The site on this target, a DUF904 domain-containing protein from Xanthomonadales, posed a problem of mixed chemistry. Its helices presented hydrophobic side chains among charged ones, so a binder had to cover nonpolar surface without stranding nearby charges away from water. The starting design, an 88-residue minibinder, met it with two helices.

Target sequence: MSKVTTDSNLLLKELRVENRKLHRRIASLEAKLISFRGRMAALEKEIKSGNNRELAKILDEISQNEKARSPATQ

Starting binder: SKKELLKKAFYKIKRGLYGLQEIAIEIREEGASEEEIEKLMKEIEEVGEEAVEMFKKYGLSEKEIDEINEKALKAHLKKVEKAEEEEQ

Structure prediction before any mutation:
Amino acid sequence: MSKVTTDSNLLLKELRVENRKLHRRIASLEAKLISFRGRMAALEKEIKSGNNRELAKILDEISQNEKARSPATQ
Amino acid sequence: SKKELLKKAFYKIKRGLYGLQEIAIEIREEGASEEEIEKLMKEIEEVGEEAVEMFKKYGLSEKEIDEINEKALKAHLKKVEKAEEEEQ
Repeated sequence: MSKVTTDSNLLLKELRVENRKLHRRIASLEAKLISFRGRMAALEKEIKSGNNRELAKILDEISQNEKARSPATQ
Repeated sequence: SKKELLKKAFYKIKRGLYGLQEIAIEIREEGASEEEIEKLMKEIEEVGEEAVEMFKKYGLSEKEIDEINEKALKAHLKKVEKAEEEEQ
């Protein structure tokens, strides 16, 4: 009885750890989407103003940001 | 030229969105809530639609958008395929 209950509690703990890991990944993805929308808004502002130098600068920042964020994902 | 900068910008945006979608698929396969992942996938799609509308507004044609999207998808799939081969 108590040994069976202890084994069940260990399984539940492990499942809760896995669930928290998945939710941290989801929150990270949500933060990336918010950042993405912000970068799109910055691009639109510079497109509207016709400022090609700032547009190119934003594009370079986007490229460097994407490379730095994903090299170790696999 | 401004047209080339717009094409580059759209390409980079599409590459980034395919990357986020891949992450969402990975999280779903690991057992995350289907409801939470569907919400994220829908938001990624909405950002993509907003990007298409923005770049059409500023001068990219439907043809240019389709070509760049296809190029970005192909590049993404090559990256995924290569990563999977290295795991084996």

All structures were modelled, and every effect on binding should be read as a prediction drawn from them. Each candidate carried changes to the binder and was compared with the reference, the best design up to that point.

## Candidate 1

For L5→Y with Y58→F, the predicted call was weaker binding. In the binder's first helix, Y5 kept target L55 and L59 but lost N52 and A56. In the second, F58 preserved the packing but lacked the hydroxyl to hydrogen-bond with target E44. Either loss could have mattered.

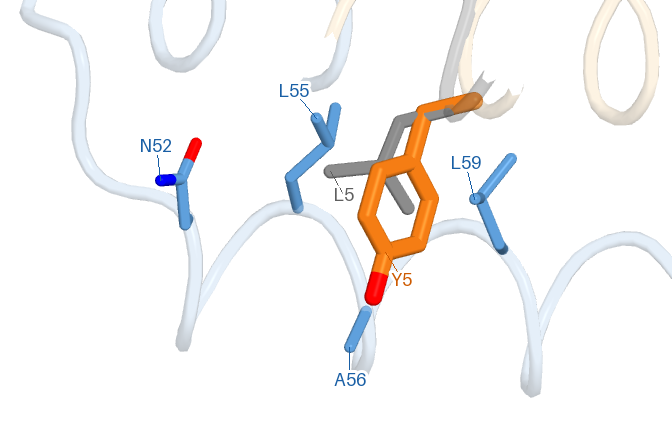
L5→Y beside target N52, L55, A56 and L59, with the old side chain gray, the new one orange and target residues blue. Dashes in these pictures mark polar contacts in a single prediction; the description keeps to bonds found in a majority of the models.

## Candidate 2

K2→Q with I13→V was expected to strengthen binding, and became the reference. Where lysine had only grazed the target, the glutamine amide hydrogen-bonded to the backbone of target I47, and the side chain lay against N52. The smaller V13 kept target F36 and M40 but gave up L43. The new hydrogen bond was a plausible, though not isolated, source of the gain.

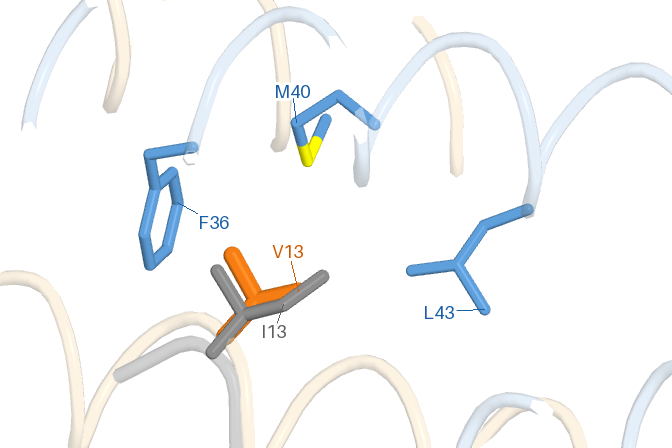
I13→V beside target F36, M40 and L43.

## Candidate 3

Against the reference, E36→V, E46→D and M54→Y together were predicted to bind far worse. In the second helix, E36 had touched target I26, M54 had lain against target M40 and E44, and E46 had no stable partner. The candidate could not be placed reliably on the target, leaving the cause unknown.

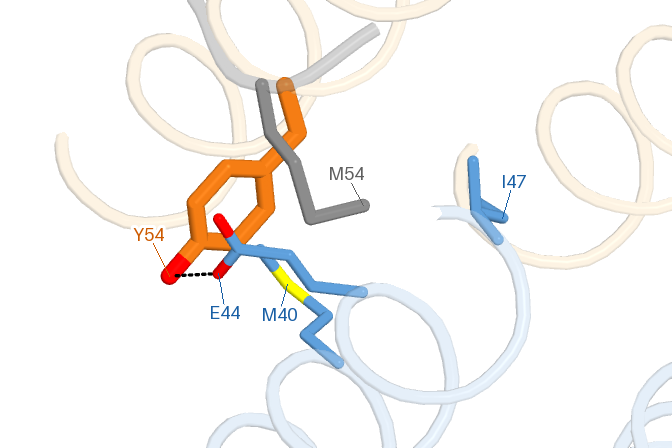
M54→Y with target M40, E44 and I47.

## Candidate 4

Introducing L5→I and L20→N produced a large loss in modelled binding. I5 retained the leucine's contacts. Binder L20, however, had nestled among target L29, K32, L33 and F36, and asparagine reached only L29. A short polar amide probably suited this largely nonpolar patch poorly.

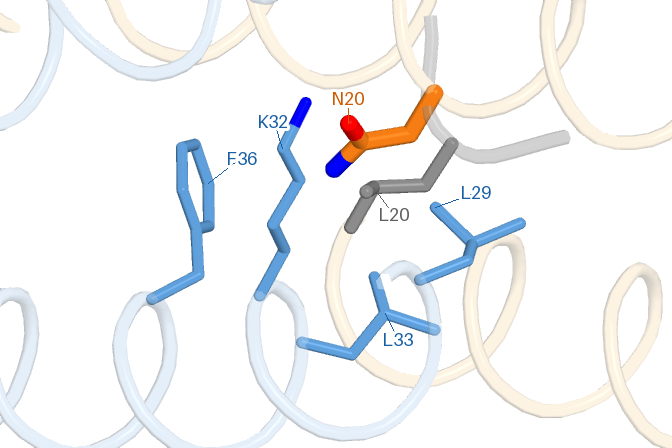
L20→N among target L29, K32, L33 and F36.

## Candidate 5

Carrying Q2→T, L5→T and G31→F, the binder was predicted to be weaker than the reference. T2 lost the hydrogen bond to target I47, and T5 kept target L55 but not N52. F31, in the binder's loop, found target E18, L22 and R25, but this apparently did not make up for losses elsewhere.

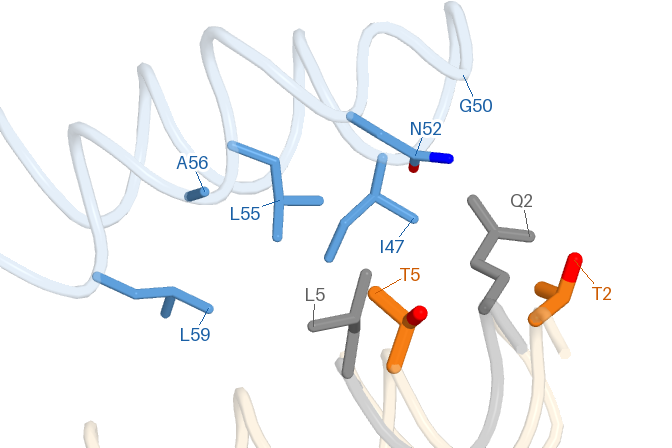
L5→T and Q2→T near target I47, N52 and L55.

## Candidate 6

With E30→A and A32→G, computed binding was on par with the reference, which was retained. Alanine removed a salt bridge to target R25, but also an unfavorable approach to target E18, and the two may have cancelled. Binder loop position 32 was marginal to the interface with either residue.

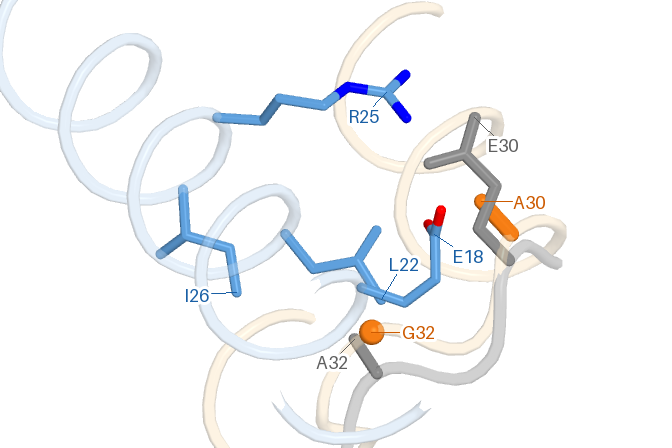
E30→A and A32→G near target E18, L22, R25 and I26.

## Candidate 7

For L20→Y, E43→D and F55→H, the prediction was weaker binding. Y20 kept the leucine's partners. D43 left target L33 and sat near the like charge of target E30, while the more polar H55 no longer held target I47. Lost nonpolar cover and repulsion were both plausible causes.

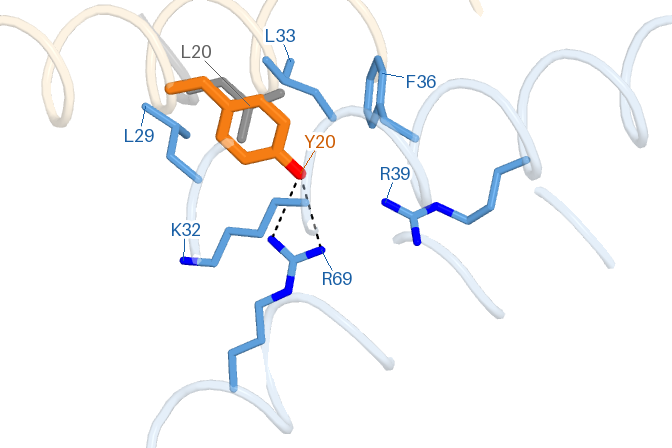
L20→Y among target L29, K32, L33 and F36.

## Candidate 8

I44→L with K57→Q was expected to leave binding about unchanged, and was not kept. Leucine covered target L33 as its isomer had, and binder K57 had only brushed target E44, so little was exchanged.

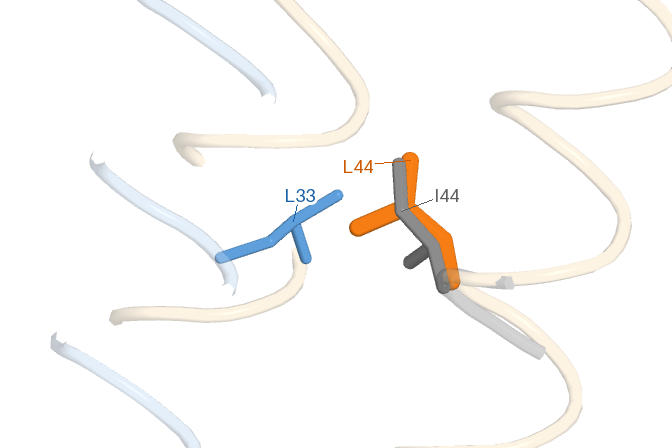
I44→L beside target L33.

## Candidate 9

Compared with the reference, S1→N with Q2→V was predicted to bind far worse. Binder S1 had scarcely reached target N52, and N1 had no steady partner. Valine could not donate glutamine's side-chain hydrogen bond to target I47, and binder F55 also lost I47. As with threonine, the result suggested a role for the amide.

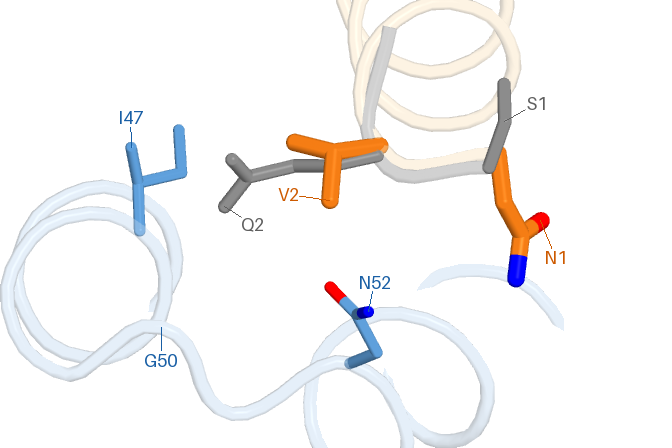
Q2→V and S1→N near target I47, G50 and N52.

## Candidate 10

Introducing E43→R and V47→L produced no net change in modelled binding, and the reference stood. R43 still lay against target L33 despite the reversed charge, presumably through its aliphatic stem. L47 kept target R37 and traded F36 for L33.

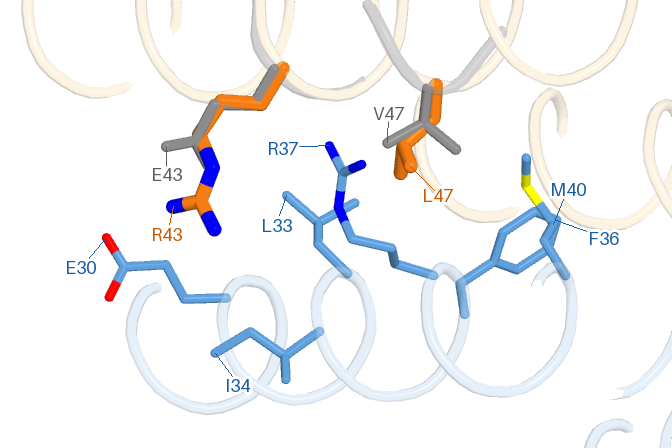
V47→L and E43→R near target L33, F36 and R37.

## Candidate 11

Bearing E50→W and Y58→W, the binder was predicted to be much weaker. W50 exchanged a salt bridge to target R37 for packing against M40. W58 lost target K48 and the hydrogen bond to E44, while binder Q2 lost its own hydrogen bond. The large rings apparently replaced these polar interactions poorly.

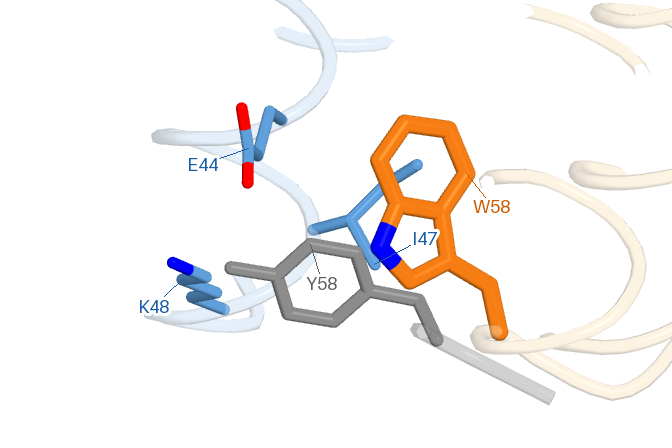
Y58→W beside target E44, I47 and K48.

## Candidate 12

With S1→T and L6→F, computed binding was far looser than the reference. T1 made no stable contact, and F6 met target I47 as leucine had. Binder Q2, however, lost target I47 and N52, hinting that the ring, the new first residue or both had disturbed this end of the helix.

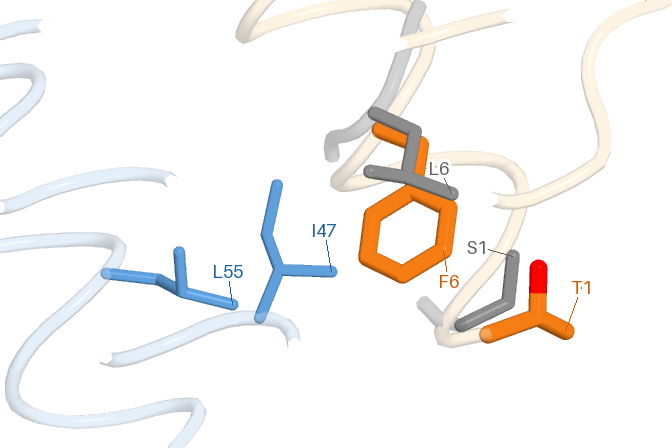
L6→F and S1→T near target I47 and L55.

## Candidate 13

For K14→M, I27→L and V47→D, the predicted call was stronger binding, and this became the reference. Binder position 14 stayed off the interface, and L27 kept target R25 and I26. D47 preserved valine's packing and formed a salt bridge to target R37, which binder E50 relinquished. Aspartate may have been the better-placed partner, though it was not tested alone.

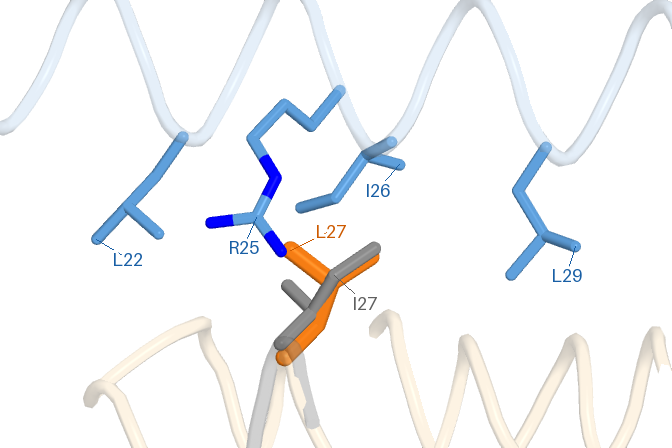
I27→L beside target L22, R25, I26 and L29.

## Candidate 14

L17→F, A24→W and M54→R together were expected to weaken binding greatly. F17 barely reached target F36, which leucine had covered, and W24 found no steady partner. R54 paired with target E44 but left M40. The added salt bridge seemingly could not offset poorer nonpolar packing.

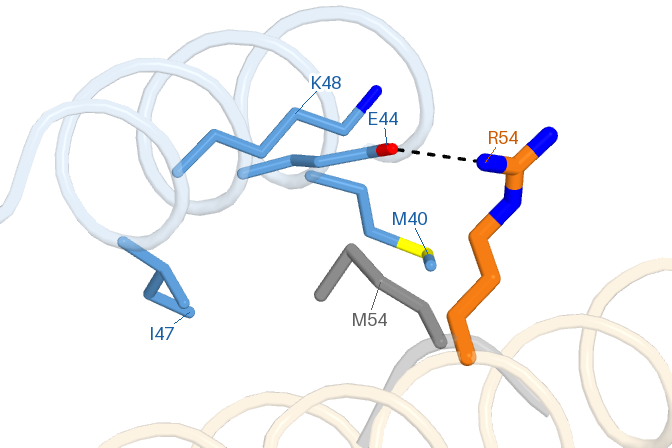
M54→R beside target M40, E44, I47 and K48.

## Candidate 15

Relative to the reference, L20→F with E43→M was predicted to bind worse. F20 added target F36 to the leucine's partners, but binder V13 and A51 lost target M40. M43 replaced a salt bridge to target R37 with packing and a backbone hydrogen bond. The missing charge or a shift caused by the ring could have been responsible.

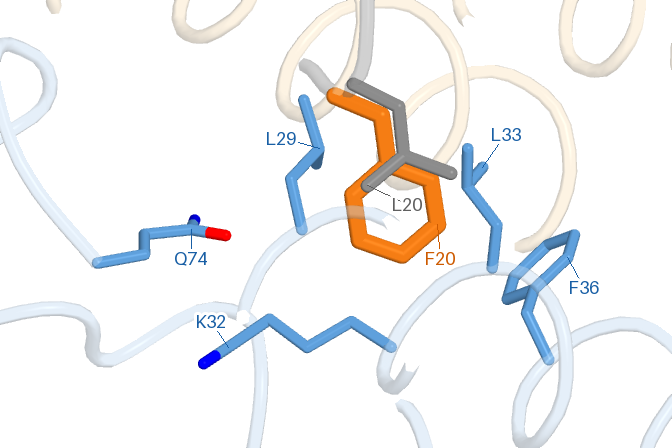
L20→F among target L29, K32, L33 and F36.

## Candidate 16

Introducing L17→V and I37→V made no net difference to modelled binding, and neither was kept. Valine still covered target F36, and binder I37 had only skimmed target I26, so trimming these side chains apparently cost little.

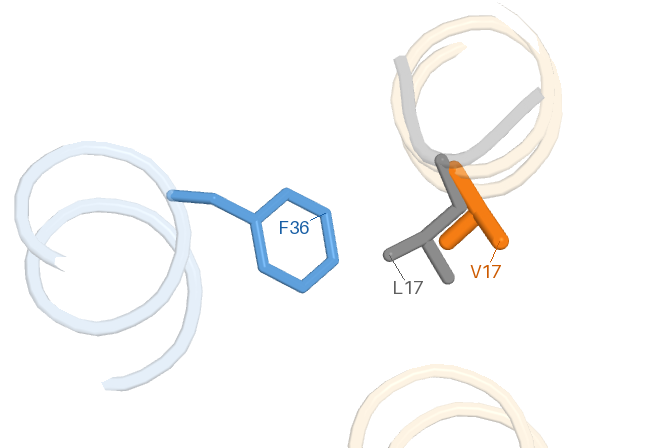
L17→V beside target F36.

## Candidate 17

Carrying E36→D and F55→W, the binder was predicted to match the reference, which remained in place. D36 settled against target I26, and W55 reached target L43 as well as I47. The contacts did not explain why this extra packing brought no gain.

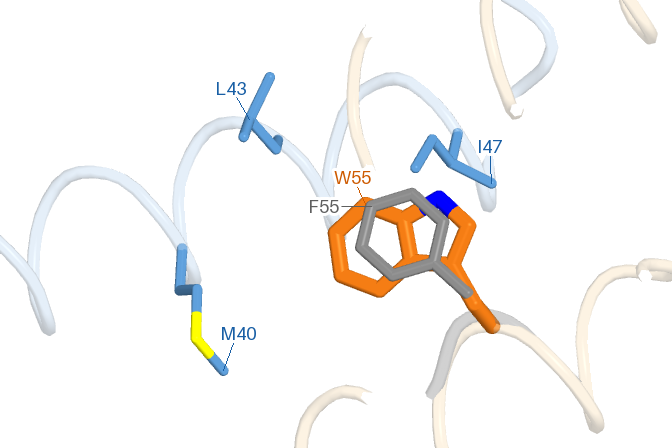
F55→W beside target M40, L43 and I47.

## Candidate 18

With G16→I and L40→I, computed binding was tighter, and both changes were kept. Glycine, lacking a side chain, had made no steady contact, whereas I16 packed against target F36 and I62. I40 retained target L29 and E30. The new hydrophobic contact was the likelier cause, perhaps helped by removing a flexible glycine from the first helix.

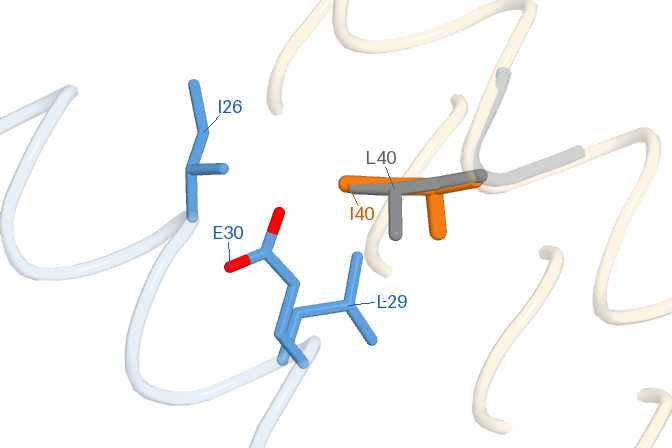
L40→I beside target I26, L29 and E30.

## The resulting design

Candidate 18 was the best overall, with a confidently modelled interface and predicted binding far better than the start. It carried K2→Q, I13→V, K14→M, G16→I, I27→L, L40→I and V47→D.

Final binder: SQKELLKKAFYKVMRILYGLQEIAIELREEGASEEEIEKIMKEIEEDGEEAVEMFKKYGLSEKEIDEINEKALKAHLKKVEKAEEEEQ

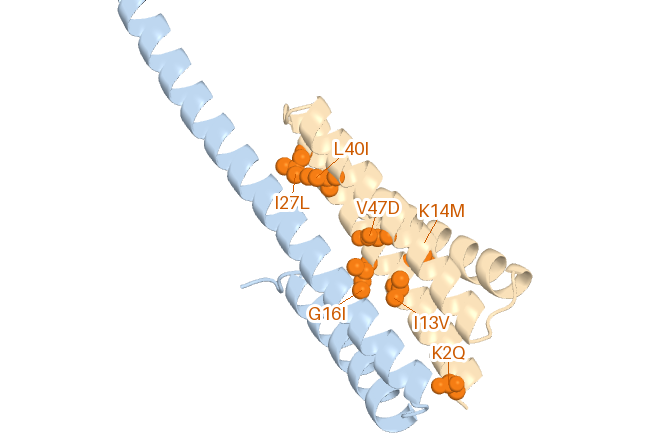
The final complex, with the target pale blue, the binder pale orange and side chains differing from the start as orange spheres.

Because changes came in groups, individual preferences remained inferences. The predictions favored medium-sized nonpolar side chains along the target's hydrophobic stripe: binder L20 and I44 at L33, V13, I16 and L17 around F36, M54 at M40, L6 at I47, and L5 at L55. Beside this stripe they favored polar partners: binder Q2 for the backbone of target I47, Y58 for target E44, and D47 for target R37, supported by binder E43. The binder's salt bridge from E30 to target R25 appeared dispensable.

The predictions disfavored candidates that replaced binder L5, L20, M54 or Y58, or put a short side chain at position 2. Added aromatic bulk never accompanied a gain. What the models favored was close aliphatic cover of the target's nonpolar surface, with hydrogen bonds and complementary charge preserved along its edges.